# Design review: a nanobody against a Holliday junction resolvase

The nanobody covered a largely hydrophobic surface of the Holliday junction resolvase from Nitrososphaerota, formed by β-strands, their adjoining loops and the end of a helix. No experimental data lie behind this review: its structures and binding outcomes are all predictions.

Target sequence: MSYAKGRRFEWRVKDLLEARGWIVVRAARSKPVDLVAMKGGRILLIECKYDSSISKDRRRLLLELAEGAGAKPVLAKKRRYERGVKLIDLRDGGELSLEEL

Starting binder: ELQLVESGGGLVQAGGSLTVSCAASGFTSGFNLMHWSRQAPGKERELVATILSNGATFYADTVKGRFTISRDNAKNTLYLQMNSLKPEDTAMYYCARTNLGPGGKTYWGQGTQVTVSG

Structure prediction before any mutation:
């Protein structure tokens, strides 16, 4: 996977959430978390995956950080040949819509 | 050694104000969030207020408009100013820091008791 495509995907997810009123902070290079989003007393810790999957270790870490932070652990994923972004709640594997966040 | 030490708890009358503090030591800078959580006897711990390293803040609905989270980076100290206190705010208040960079994990303090009478 191209690093440029992955970085561009992070910005796209940020733009999508900001368009819906979320305050989004993008992590610097050093990360277990790509984005932090905040709206209406809710906090999301977001890992972005473009045309790839989240590893078990990364998933576990995000779950632990989200619990400690009182946040929802979210995987934002997109496949190369699909339109749109899938948002997955990593606690139960359920798909979230941007409207339902 | 990494430490979070809360202080400033105590007994206060309903309608009163109190500030609790959290001294952080041994932490390096980086992408992080710090928060206050509280736990009343027999209840689950609940998030109260959060501040990110960039200064953005968040509040639980139950405290919004009454509580203010802030940090003093020079003193490496996190604050929670609590106004218009209610008996329902009675709890052990915990400071926490979640490092969101390399070696990420959450660190917790030992807590400080806030008791609101009346």
């Amino acid at each position: 996977m191209s690093y440029a495509k992955g970085r561009r995907f992070e910005w796209r997810v940020k733009d999508l959430l900001e368009a819906r009123g979320w305050i989004v902070v993008r992590a610097a290079r050093s990360k277990p978390v790509d984005l932090v989003a905040m709206k209406g007393g809710r906090i999301l810790l977001i890992e972005c995956k473009y045309d790839s999957s989240i590893s078990k270790d990364r998933r576990r870490l995000l779950l632990e950080l989200a619990e400690g932070a009182g946040a929802k652990p979210v995987l934002a994923k997109k496949r190369r040949y699909e339109r749109g972004v899938k948002l997955i709640d990593l606690r139960d594997g359920g798909e979230l819509s941007l409207e339902e966040l | 050694e990494l430490q979070l030490v809360e202080s400033g708890g105590g007994l206060v009358q309903a309608g009163g104000s109190l500030t609790v503090s959290c001294a952080a030591s041994g932490f390096t800078s980086g992408f992080n969030l710090m928060h206050w959580s509280r736990q009343a006897p027999g209840k689950e711990r609940e998030l109260v207020a959060t501040i990110l390293s960039n200064g953005a803040t968040f509040y639980a609905d139950t405290v919004k408009g009454r509580f203010t989270i802030s940090r003093d980076n020079a003193k490496n100290t996190l604050y929670l100013q609590m106004n218009s206190l209610k008996p329902e705010d009675t709890a052990m208040y915990y400071c926490a820091r979640t490092n969101l960079g390399p070696g990420g994990k959450t660190y917790w303090g030992q807590g400080t008791q806030v008791t609101v009478s009346g």

On the target's strands, V25, V36, M38 and I43 lay under the binder's F31 in CDR1 and T50, L52, A56 and F58 in CDR2. On the target's helix, L65, G68 and A69 met the binder's L33, H35, T98, T106 and W108. The binder's L100, in CDR3, reached target V33 and L45. Each mutant was made from the current lead, initially the starting binder, and compared with it.

## 1. H35K and N54W

In CDR1, H35 hydrogen-bonded to the backbone of target G68 and rested against target A69, while N54 in CDR2 grazed target V25. When H35K and N54W were introduced, the predicted verdict for binding was a large impairment.

The mutant could not be placed reliably on the target. Lysine may have lost the histidine's hydrogen bond, or tryptophan may have been too bulky, but their effects could not be separated.

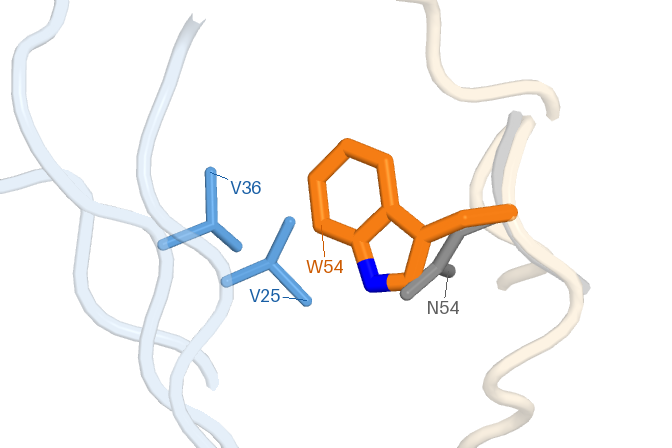
N54W near target V25 and V36, laid onto the earlier design's pose, with the old side chain gray, the new one orange and target residues blue. The close-ups each come from a single predicted structure, whose polar contacts are dashed; the text follows the consensus of the predictions, so the two can differ.

## 2. F31P and G101S

The ring of binder F31 lay on target V25, A27 and V36, and G101 in CDR3 brushed target S30 and P32. F31P and G101S were tried together, and modelled binding dropped.

No dependable pose emerged. Proline would cover less of that hydrophobic patch and constrain the CDR1 backbone, although the loss of glycine's flexibility could also have contributed.

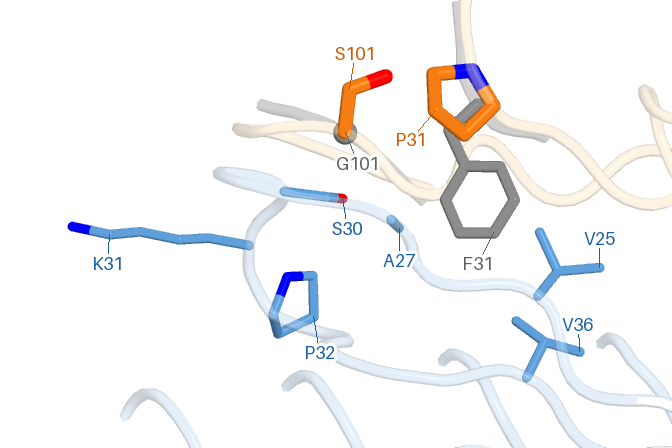
F31P and G101S with target V25, A27, S30, P32 and V36.

## 3. L52M

Binder L52 sat against V25, V36 and M38 on the target's strands. The computed effect of L52M on binding, judged against the current lead, was neutral.

Methionine reached the same residues, suggesting that either hydrophobic side chain suited the site. Elsewhere, binder F58 lost its contact with target G41, as did binder L100 with target V33. The lead kept leucine.

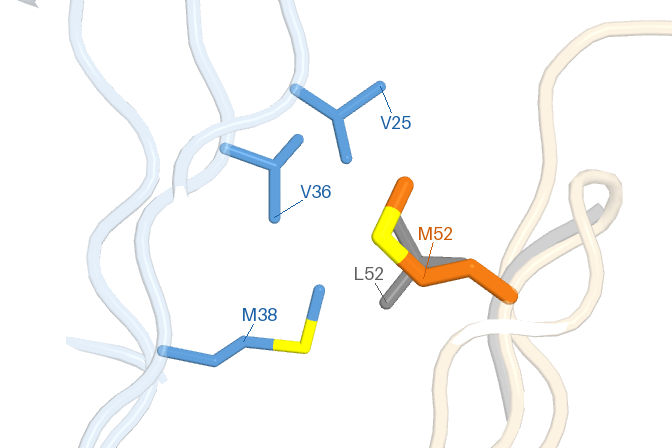
L52M with target V25, V36 and M38.

## 4. N99Q

N99 in CDR3 made only glancing contact with target L65. With N99Q in place, the target was predicted to be engaged about as well as by the current lead.

Glutamine stayed just as peripheral, and its similar amide chemistry probably explained the tolerance. Binder L47 gained contact with target I43, while binder F31 lost contact with target V36. The substitution was not carried forward.

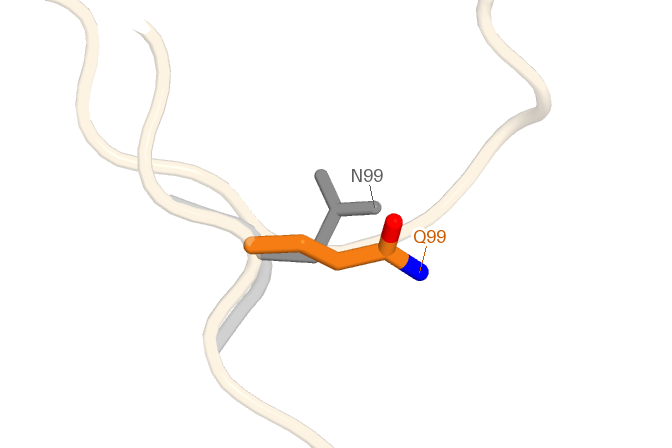
N99Q, with no target residue close enough to be drawn.

## 5. L33G and Y59T

L33 in CDR1 leaned on target A69, and Y59 in CDR2 skimmed target G41. Once the binder took on L33G and Y59T, its engagement with the target was expected to be impaired.

The bound arrangement was uncertain. Glycine left no side chain to cover the alanine and may have loosened CDR1, but a cost from replacing the tyrosine could not be excluded.

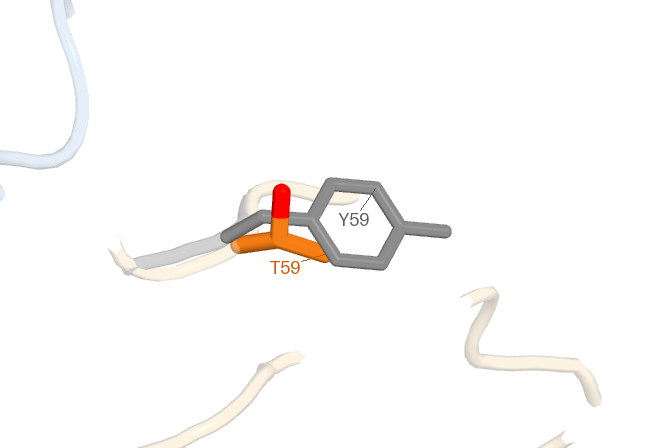
Y59T laid onto the earlier design's pose, with no target residue near enough to show.

## 6. T98K and G101V

T98 in CDR3 contacted L65 and A69 on the target's helix, while binder G101 lightly touched target S30 and P32. As for T98K with G101V, the binder ended up binding worse in the prediction.

There was no trustworthy pose to inspect. A long, charged lysine seemed a poor match for this nonpolar stretch of helix, and valine may also have restricted the loop.

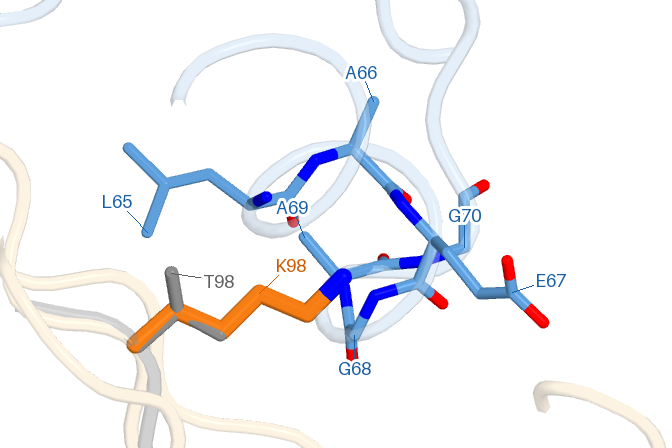
T98K laid onto the earlier design's pose, beside target residues L65 through G70.

## 7. L100T

Binder L100 nestled against target V33 and L45. When L100T was introduced, the computed verdict for binding was impairment.

The new contacts could not be assigned with confidence. Threonine is shorter and more polar than leucine, so it probably covered these hydrophobic residues less well.

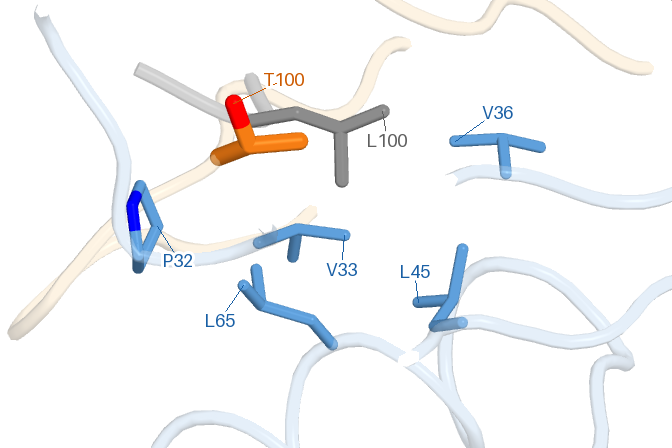
L100T laid onto the earlier design's pose, among target P32, V33, V36, L45 and L65.

## 8. L100F

This mutant replaced the same leucine, the partner of target V33 and L45, with an aromatic residue. L100F was tried, and modelled binding held steady.

Phenylalanine kept both contacts, although binder T98 lost its contact with target L65. Together with the threonine result, this suggested a need for a sizeable nonpolar group, with some freedom of shape. Leucine stayed in the lead.

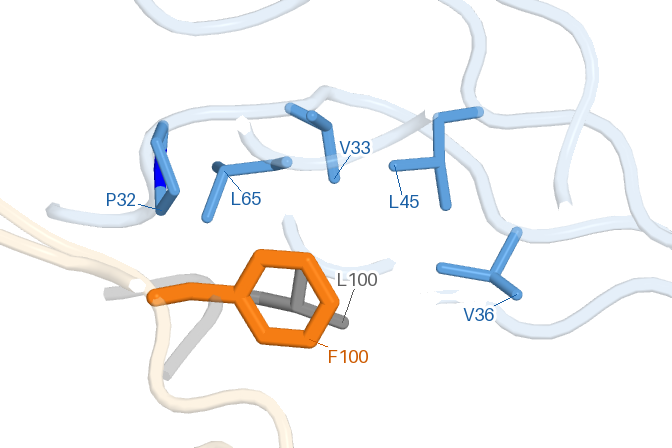
L100F among target P32, V33, V36, L45 and L65.

## 9. L100Y and T106V

Within CDR3, L100 met target V33 and L45, and T106 lay against target G68. The predicted effect of L100Y and T106V on binding, relative to the current lead, was a large reduction.

No convincing complex was obtained. Since phenylalanine had been tolerated, tyrosine's extra hydroxyl may have been unwelcome in a nonpolar site. The removal of threonine's hydroxyl could equally have mattered.

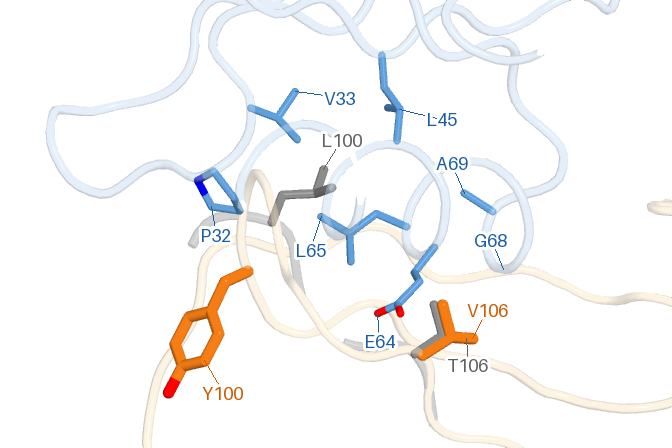
L100Y and T106V laid onto the earlier design's pose, with target V33, L45, L65, G68 and A69.

## 10. N99M

Binder N99 lay at the fringe of the interface, just reaching target L65. With N99M in place, the modelled target was engaged less well than by the current lead.

The mutant's pose was unresolved, and so faint an original contact did not explain the loss. The contrast with glutamine hinted that this position preferred a polar side chain.

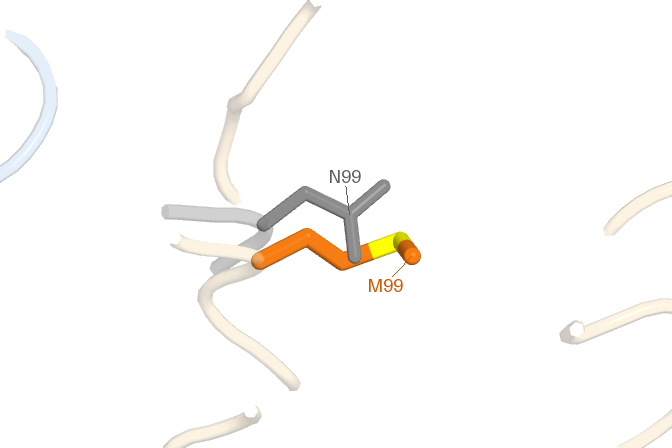
N99M, with no target residue within drawing distance.

## 11. G104L

G104 in CDR3 brushed L61 and L65 on the target's helix. When the binder took on G104L, its predicted engagement with the target was impaired.

No reliable placement was found. Although the neighbouring target residues were hydrophobic, there may have been no room for leucine, or the loop may have needed a backbone conformation that favors glycine.

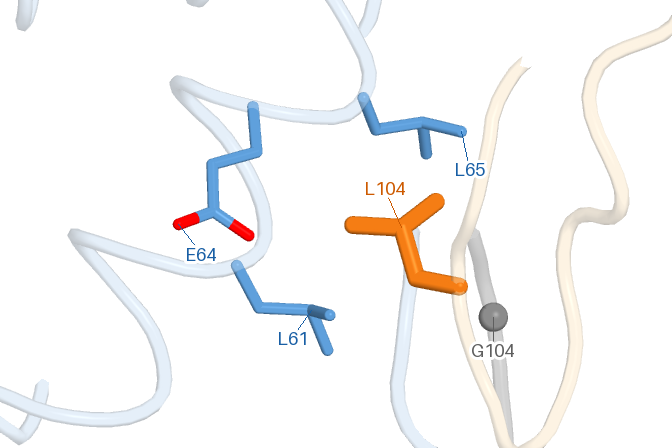
G104L with target L61, E64 and L65.

## 12. T98V

Binder T98 held a partly polar side chain against target L65 and A69. As for T98V, the binder ended up with far better predicted binding, and this mutant became the current lead.

Valine kept both contacts and added one with target G68. It has nearly the shape of threonine, with a methyl in place of the hydroxyl. The gain probably came from filling the same space without the cost of burying a polar group.

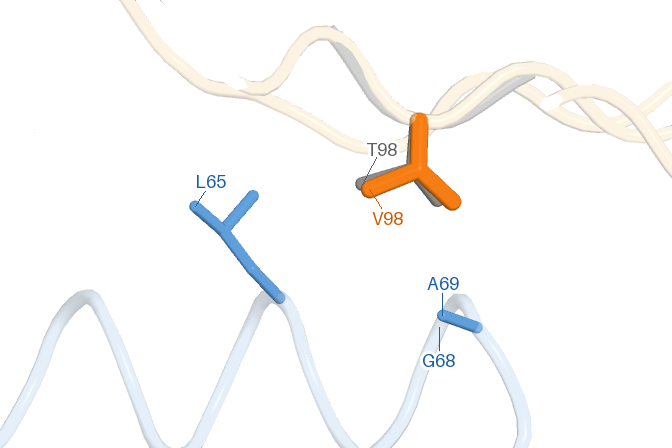
T98V with target L65, G68 and A69.

## 13. F58L

F58 in CDR2 lay across target M38, G41 and I43. When F58L was introduced, the modelled verdict for binding was improvement, and L58 joined V98 in the current lead.

Leucine retained target M38 and G41 and exchanged I43 for R42, while binder P102 lost contact with target S30. A smaller side chain may have fitted more easily beside the target's glycine-containing loop.

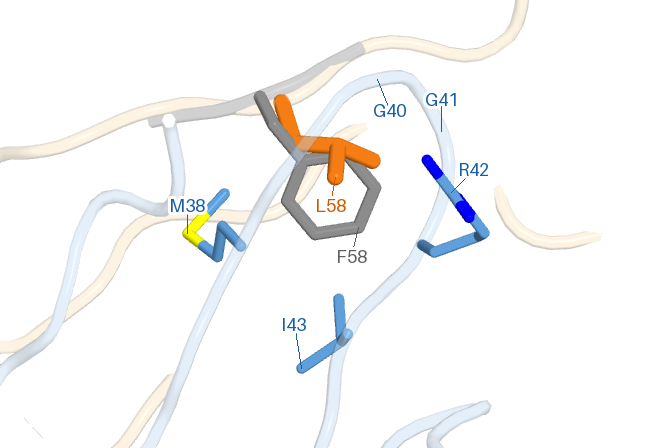
F58L with target M38, G40, G41, R42 and I43.

## 14. T57I and V98L

T57 in CDR2 grazed target M38, and binder V98 now rested on target L65 and A69. T57I and V98L were tried, and computed binding fell sharply.

I57 lightly touched target I23 and M38, L98 kept the valine's partners, and binder W108 gained contact with target G68. These contacts did not account for the loss. Leucine may have been too large so close to the helix, but neither substitution was tested alone.

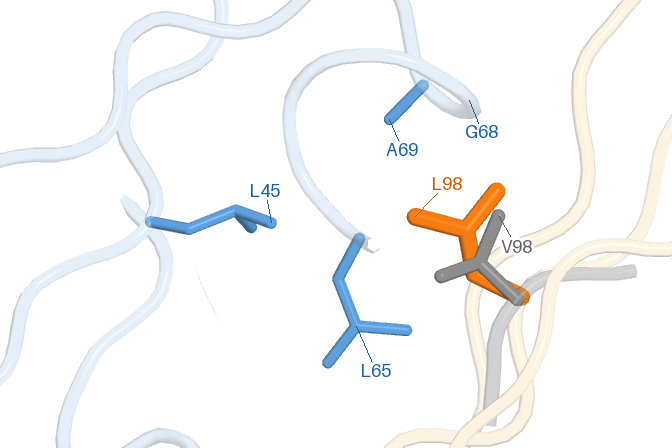
V98L with target L45, L65, G68 and A69.

## 15. G101L and K105E

In CDR3, G101 skirted target S30, K31 and P32, and K105 just reached target L65. The expected effect of G101L and K105E on binding, judged against the current lead, was a large reduction.

L101 remained in faint contact with target K31 and P32, as did E105 with target L65, which explained little. Lost backbone flexibility or the charge reversal might have been responsible. Every mutant that replaced G101 had fared worse, though always alongside another substitution.

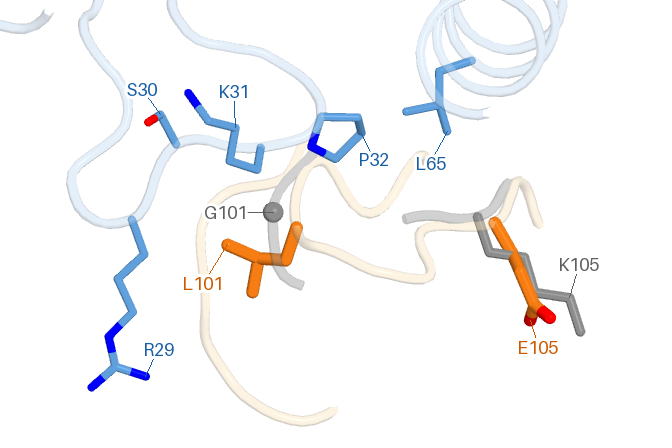
G101L and K105E with target R29, S30, K31, P32 and L65.

## 16. L58N and N99D

Binder L58 contacted target M38, G41 and R42, while binder N99 scarcely met target L65. With L58N and N99D in place, the target was predicted to be engaged better than by the current lead, and both were carried forward.

N58 stayed against target M38 and G41 and formed hydrogen bonds to the backbone of target G41 and R42. D99 remained marginal. The new hydrogen bonds offered a plausible reason for the gain, although the aspartate's share was not isolated.

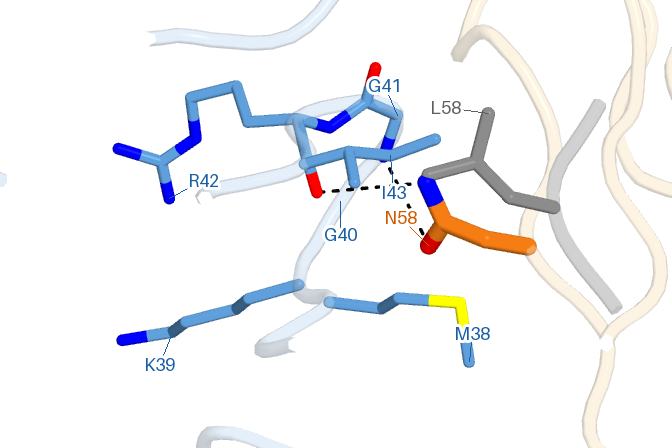
L58N with target M38, K39, G40, G41, R42 and I43.

## The resulting design and what the target wants

The best design carried T98V, F58N and N99D relative to the start. Its predicted binding was far better, and its interface was modelled with confidence.

Final binder: ELQLVESGGGLVQAGGSLTVSCAASGFTSGFNLMHWSRQAPGKERELVATILSNGATNYADTVKGRFTISRDNAKNTLYLQMNSLKPEDTAMYYCARVDLGPGGKTYWGQGTQVTVSG

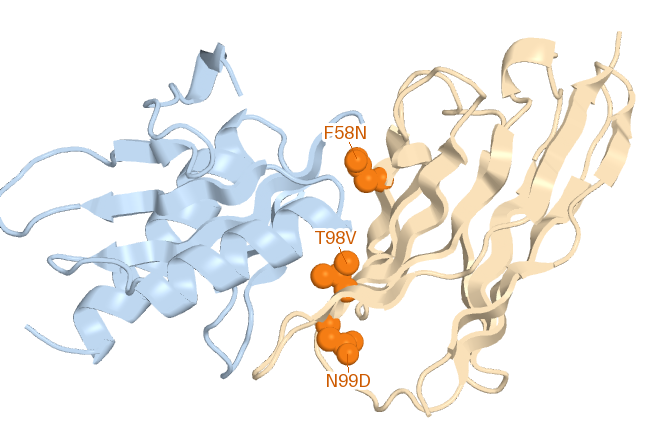
The whole final complex, with the target pale blue, the binder pale orange and the side chains that differ from the start as orange spheres.

The predictions favored hydrophobic cover over the target's strands and neighbouring loops. Binder F31 and L52 together covered target V25, A27, V36 and M38, and binder L47 and T50 met target I43. At binder position 100, either leucine or phenylalanine suited target V33 and L45.

Against the target's helix, they favored a compact, nonpolar valine at binder position 98, the largest gain from a single substitution. Binder L33, H35 and T106 completed that patch, with the histidine hydrogen-bonded to the backbone of target G68.

At the target's G41 loop, they favored something smaller than phenylalanine at binder position 58. The best design used asparagine to bond to the loop's backbone, alongside a backbone hydrogen bond between binder Y59 and target G41. Binder position 99 accepted polar side chains.

The predictions argued against threonine at binder position 100, methionine at 99 and leucine at 104. Less certainly, because the evidence came from paired substitutions, they also discouraged longer side chains at 98, tyrosine at 100, and replacement of the binder's F31, L33, H35 or G101.